Side-chain changes in a minibinder against a DUF2000 domain-containing protein

A phenylalanine near the C-terminus of the target, a DUF2000 domain-containing protein from Bacteroidota, presents its aromatic ring from a loop at a site otherwise rich in lysine. All structures and outcomes described here are computed, not measured.

Target sequence: MTYSNKIALIVRNDLLDWQKLNVASFLASAVAIEFPEVHGKPFVNASGSQYLPFVKHPVLVYQADDESQLKRAYARARERNLRIGIYTEPLFATKNEEENHIEIAKCTDDEQPLVGLVMYGDNKAVNKALDGLKFHP

Starting binder, 93 residues: SPSYEDLTIEQLAQKAEAAHEVVIKQAEPSKIPAIKKIFAKLMKLALDGNADEEEFDKLIEQLAVASESVGPRAYADLELRLYSLFDRVQAEN

Helix 4 of the binder lies across the site, from target P58, L60 and F135 to the target helix bearing K124, N127 and K128. Binder helix 3 places acidic side chains beside those lysines, and the binder's N-terminal loop reaches target R72 and G132. Each round alters the baseline, meaning the best design so far, and is compared with it.

Round 1 combines L80V, Y83W and D87Q in helix 4. Binder L80 rests on target N127 and L130, binder Y83 lies against target K124 and N127, and binder D87 forms a salt bridge with target K128. Under these changes, predicted affinity moves sharply downward. No reliable binding arrangement emerges. Altered packing and the lost charge could both contribute, but their effects cannot be separated.

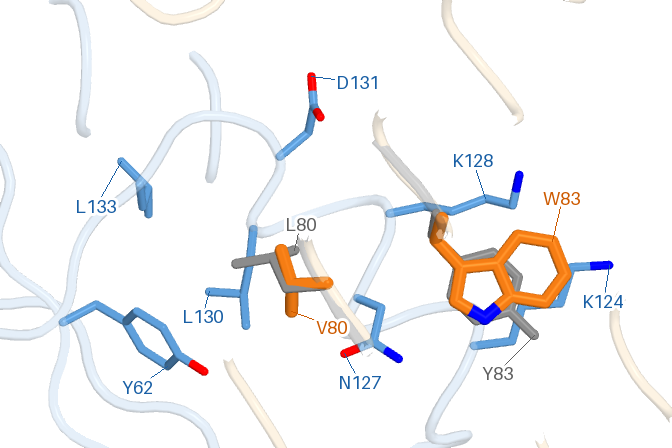
L80V and Y83W laid onto the earlier pose near target K124, N127 and L130, with old side chains gray, new ones orange and target residues blue. Only one of the repeated predictions is pictured each time, with dashes for its possible hydrogen bonds; some don't hold up in repeat predictions, and the text doesn't count them.

Round 2 makes R73A, shortening a helix 4 arginine that lies against target F135. The variant's modelled grip is much looser than before. Its placement is uncertain, but alanine is probably too short to cover the aromatic ring as arginine does.

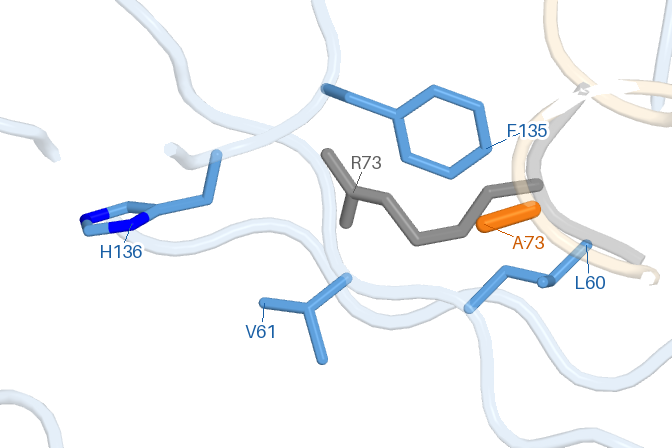
R73A beside target L60, F135 and H136.

Round 3 tests L80I alone, at the leucine touching target N127 and L130. The change is predicted to be strongly affinity-reducing, and the complex is no longer well defined. Isoleucine matches leucine in size and is also nonpolar, so the likely difficulty is shape: branching next to the backbone suits a helix less well and redistributes the bulk.

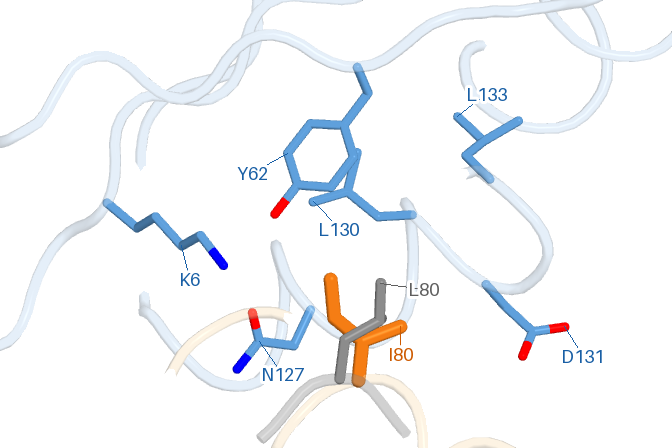
L80I among target Y62, N127 and L130.

Round 4 introduces A76T where helix 4 meets L60 on a target strand. There is reason to expect much weaker binding. No dependable pose is available, although a plausible reading is that threonine crowds a close nonpolar contact and brings a hydroxyl into it.

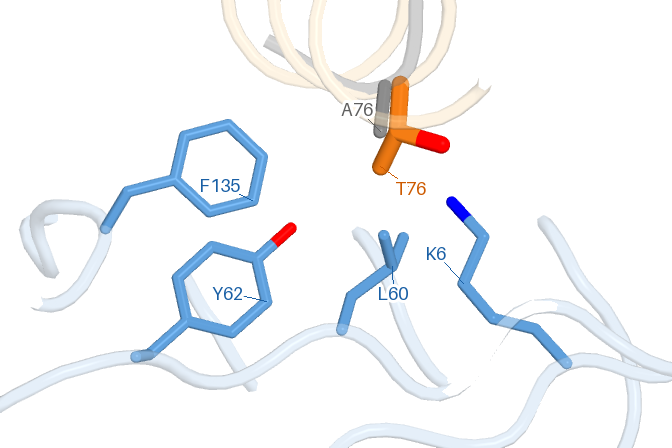
A76T with target K6, L60, Y62 and F135.

Round 5 joins E68M, L80V and R81N. Binder loop residue E68 grazes target M1, binder L80 contacts target N127 and L130, and binder R81 hydrogen-bonds to the backbone of target L133. Computed affinity falls steeply, and the binder finds no convincing placement. Shortening the helix 4 side chains may cost both packing and hydrogen bonding, though no single change can be blamed.

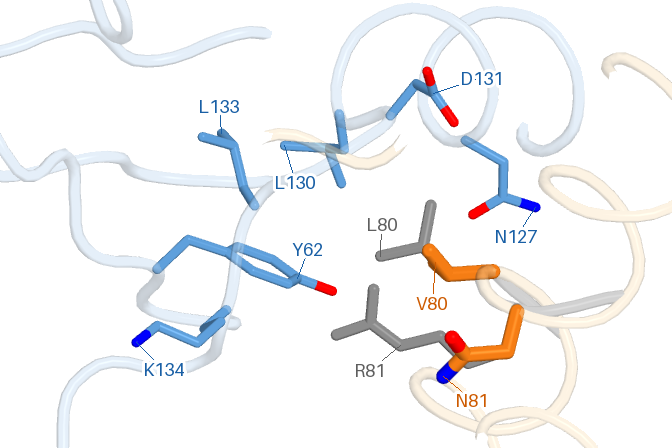
L80V and R81N laid onto the earlier pose near target N127, L130 and L133.

Round 6 makes E53D in helix 3, where the glutamate leans on target K124 and pairs with the charges of target K124 and K128. The predicted grip is looser than before. The new contacts are uncertain; aspartate keeps the charge but may lack the reach to serve both lysines.

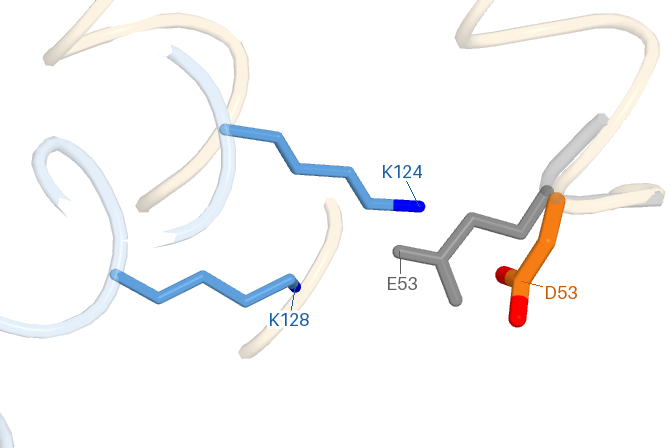
E53D facing target K124 and K128.

Round 7 places E68H at the loop position that brushes target M1. The change is computed to be essentially affinity-neutral. Histidine makes no lasting contact, suggesting that the original one contributes little. The starting design remains the baseline.

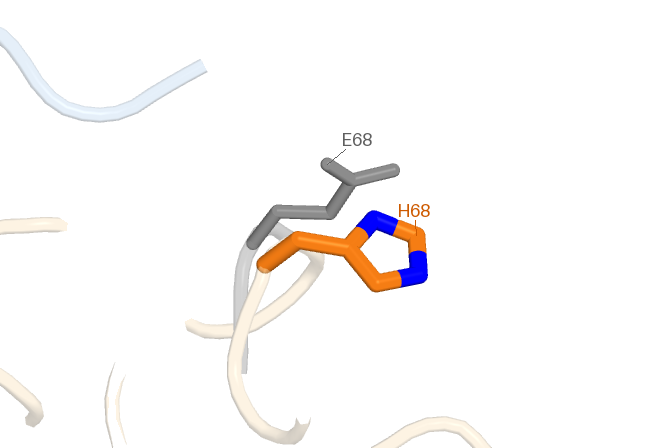
E68H, with no target residue near enough to draw.

Round 8 combines V22E in helix 1, G49P in a loop and E54D in helix 3. None of the original residues has a persistent target contact. Binding is expected to be stronger, and all three changes enter the baseline. The replacements also stay off the target, so contacts do not explain the gain. Loop stiffening by proline or added negative charge near a basic site are possibilities, neither tested alone.

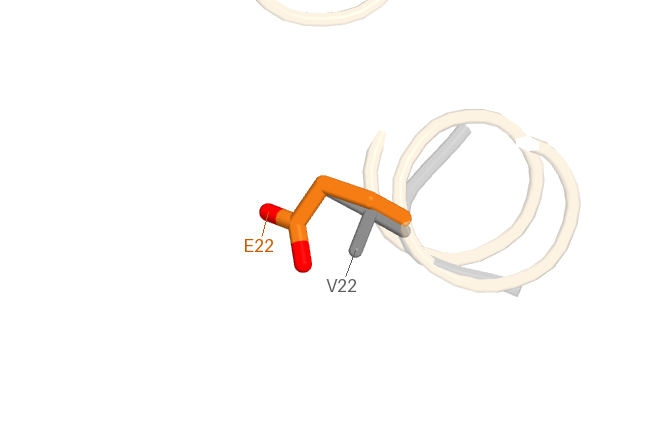
V22E, with no target residue within drawing distance.

Round 9 brings together E53D, E79D and L80F. Binder E53 pairs with target K124 and K128, and binder L80 sits on target N127 and L130. Its helix 4 neighbor E79 forms a salt bridge with target K6 and both touches and hydrogen-bonds to target N127. Predicted affinity moves far downward, leaving no trustworthy pose. The shorter acids may fall short of their partners, and phenylalanine may overfill the leucine's space.

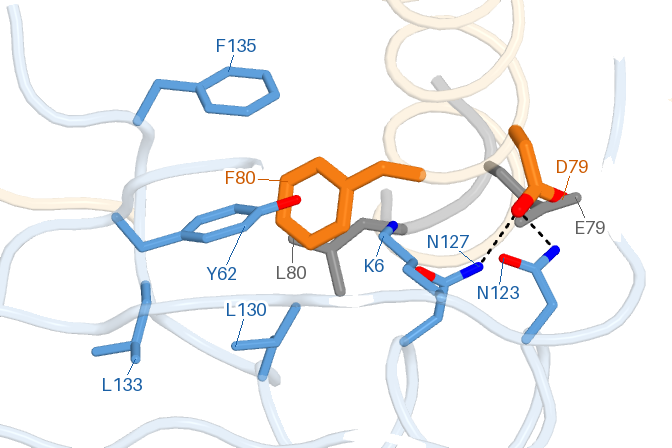
L80F and E79D near target K6, Y62, N127 and L130.

Round 10 tries R73F. In the current baseline, this arginine lies on target F135 and also hydrogen-bonds to the backbone of target H136. The variant's modelled hold is looser. The new ring contacts target L60 and F135, and binder L80 picks up target Y62. The added packing apparently fails to repay the loss of arginine's hydrogen bond or charge.

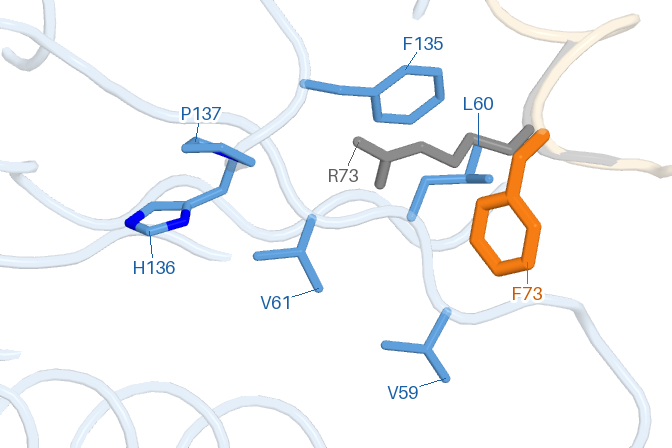
R73F alongside target L60, F135 and H136.

Round 11 combines E53R, E79L and S84Y. The binder's E53 engages target K124 and K128, its E79 engages target K6 and N127, and its S84, in helix 4, hydrogen-bonds to target D131. The set is predicted to be severely affinity-reducing, and the binder cannot be placed with confidence. Charge reversal beside lysines, removal of a salt bridge and a bulky ring in place of serine are all possible causes.

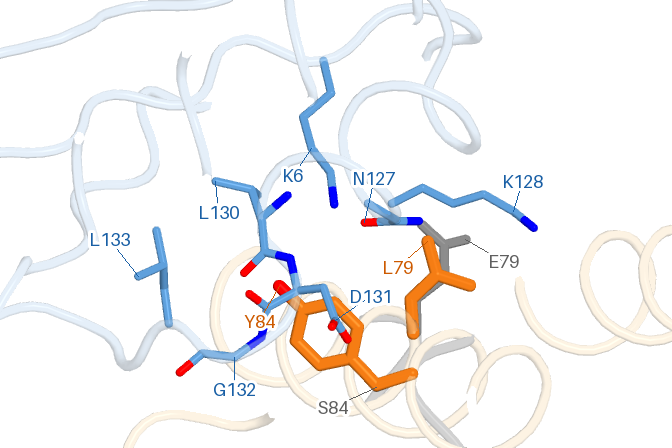
E79L and S84Y laid onto the earlier pose near target K6, N127 and D131.

Round 12 makes P72W near the start of helix 4, where the proline touches target P58. There is reason to expect much stronger binding, and W72 joins the baseline. Tryptophan keeps the contact with target P58, probably covering more nonpolar surface. Elsewhere, binder S3 gains a hydrogen bond to the backbone of target G132, while binder Y4 bonds backbone to backbone with that glycine and settles against target K134. Part of the benefit may therefore come from better seating of the N-terminal loop.

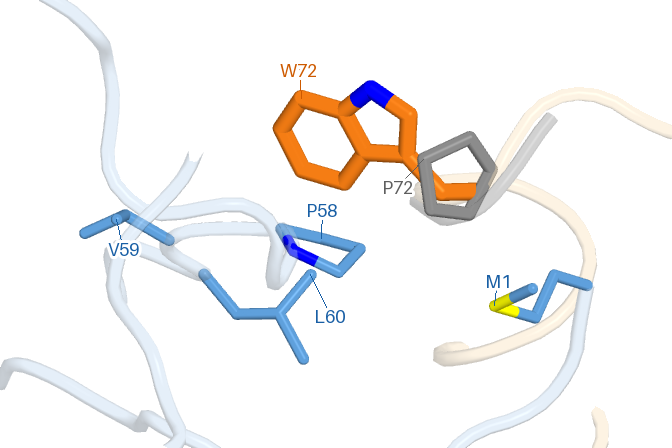
P72W beside target M1, P58, V59 and L60.

Round 13 introduces P2E in that loop, where the proline only skims target D65 and K134. Under P2E, computed affinity drops sharply. Glutamate finds no stable partner, and the contacts just gained by binder S3 and Y4 disappear. Proline may hold the loop in shape, or the new acid may be repelled by target D65.

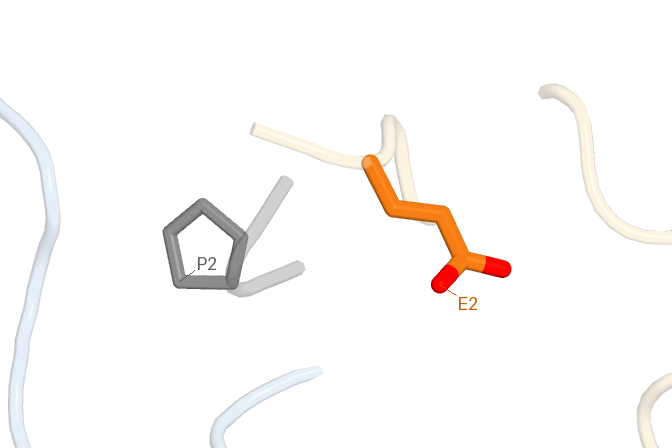
P2E, with the old binder laid onto the new pose and no target residue close enough to draw.

Round 14 tests R81K at the helix 4 arginine bonded to the backbone of target L133. The predicted grip is much looser than before. Lysine makes no sustained contact, and the same S3 and Y4 contacts of the binder are lost. Positive charge alone seems insufficient; arginine's longer reach and forked hydrogen-bonding tip probably matter.

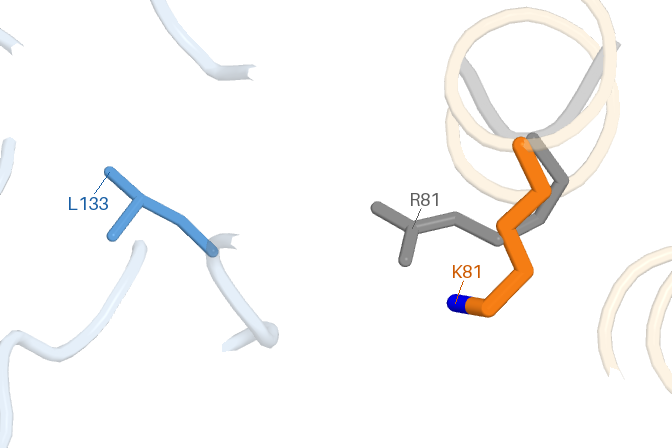
R81K next to target L133.

Round 15 combines P2V, Y4H and D57Y. Binder P2 lightly meets target D65 and K134, and binder Y4 bonds to the backbone of target G132 while resting on target G132 and K134. In helix 3, D57 lies against target K124 in a salt bridge. The combination is modelled as strongly affinity-reducing. Binder H4 now hydrogen-bonds to target D131 and touches it and G132, while binder Y57 contacts target K124 and hydrogen-bonds to target K128. Binder E5 and E53 lose their packing against target R72 and K124, respectively. The new hydrogen bonds seem poor compensation for what is lost, though the individual effects are unresolved.

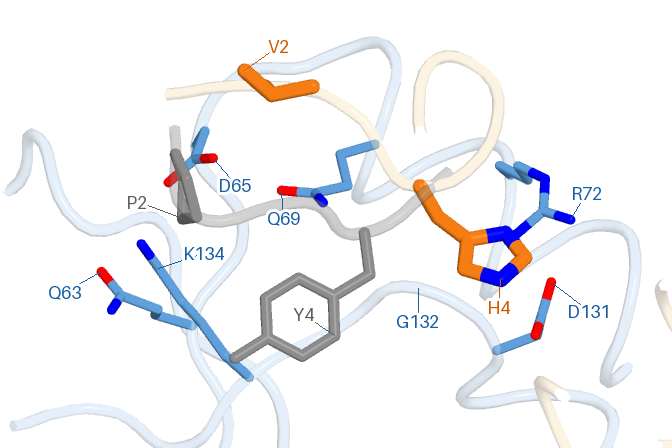
Y4H and P2V near target D65, D131, G132 and K134.

Round 16 makes R81A, again replacing the arginine that reaches the backbone of target L133. Binding is expected to be far weaker. Alanine does not engage the target, and binder S3 and Y4 suffer the same losses as with lysine. Together, the variants suggest that this arginine helps position the target loop against which the binder's N-terminus lies.

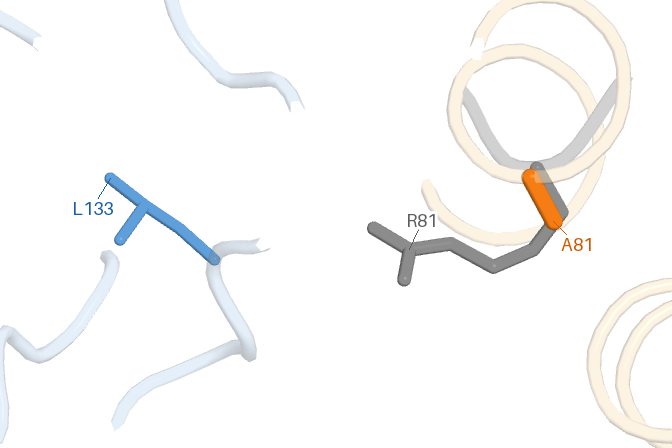
R81A next to target L133.

Round 17 makes D77E, lengthening a helix 4 acid that rests on target F135. Predicted affinity moves upward, and E77 is carried forward. Glutamate only grazes the ring, so the contacts offer no clear explanation. Its extra length may let the charge move away from the aromatic surface toward water.

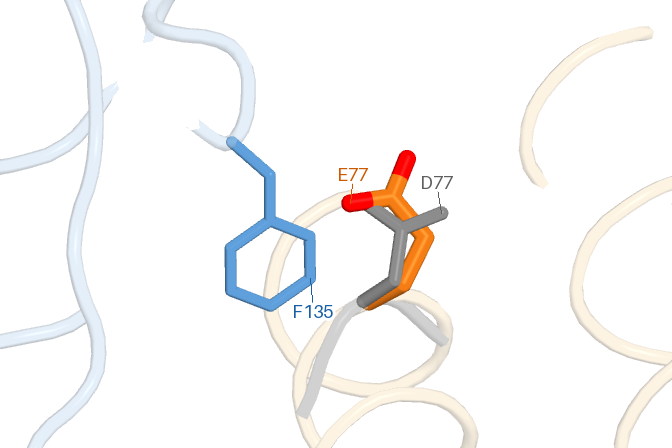
D77E beside target F135.

Round 18 places K37S in helix 2, at a lysine with no regular target contact. The modelled grip is about as tight as before, and the baseline keeps K37. Serine also stays clear of the target, consistent with a position outside the interface.

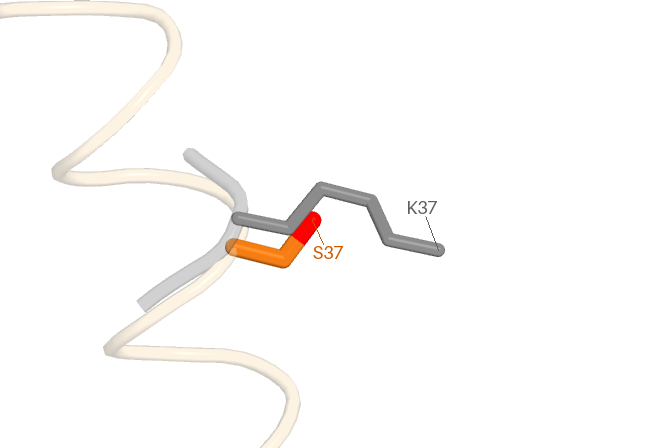
K37S, with no target residue near enough to appear.

The best design comes from round 17 and carries V22E, G49P, E54D, P72W and D77E. It is predicted to bind much more strongly than the starting design, with a confidently modelled interface.

Final sequence: SPSYEDLTIEQLAQKAEAAHEEVIKQAEPSKIPAIKKIFAKLMKLALDPNADEDEFDKLIEQLAVASESVGWRAYAELELRLYSLFDRVQAEN

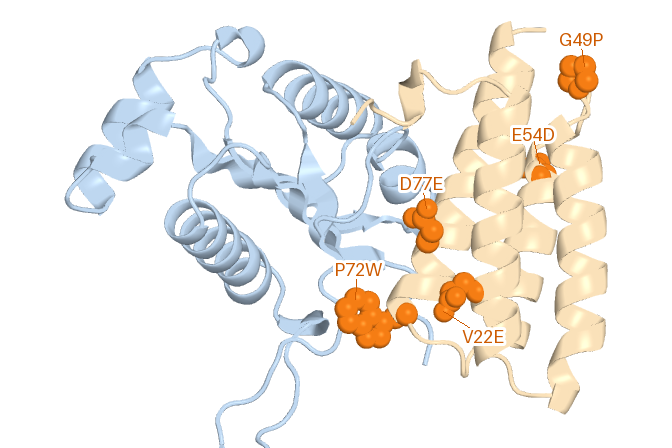
The whole final complex, with the target pale blue, the binder pale orange and side chains that differ from the start as orange spheres.

The predictions favor a binder whose helix 4 carries the interface with closely fitted side chains. These include a large aromatic at position 72 against target P58 and L60, a small alanine at 76 against target L60, and leucine at 80 against target Y62, N127 and L130. Arginine is preferred at 73, over target F135, and at 81, for the backbone of target L133, while glutamate fares better than aspartate at 77. In the N-terminal loop, binder P2, S3 and Y4 accompany the favored seating along target G132 and K134.

The favored design also meets the target's lysines with acids: binder E53 and D57 at target K124, binder E53 and D87 at target K128, and binder E79 at target K6. Of these acids, only E53 is tested alone, and the support for binder Y83 and S84 likewise comes from combined changes. The predictions argue against branching next to the backbone at binder positions 76 and 80, a shorter acid at 53, glutamate at 2, and even the conservative substitution of lysine for arginine at 81.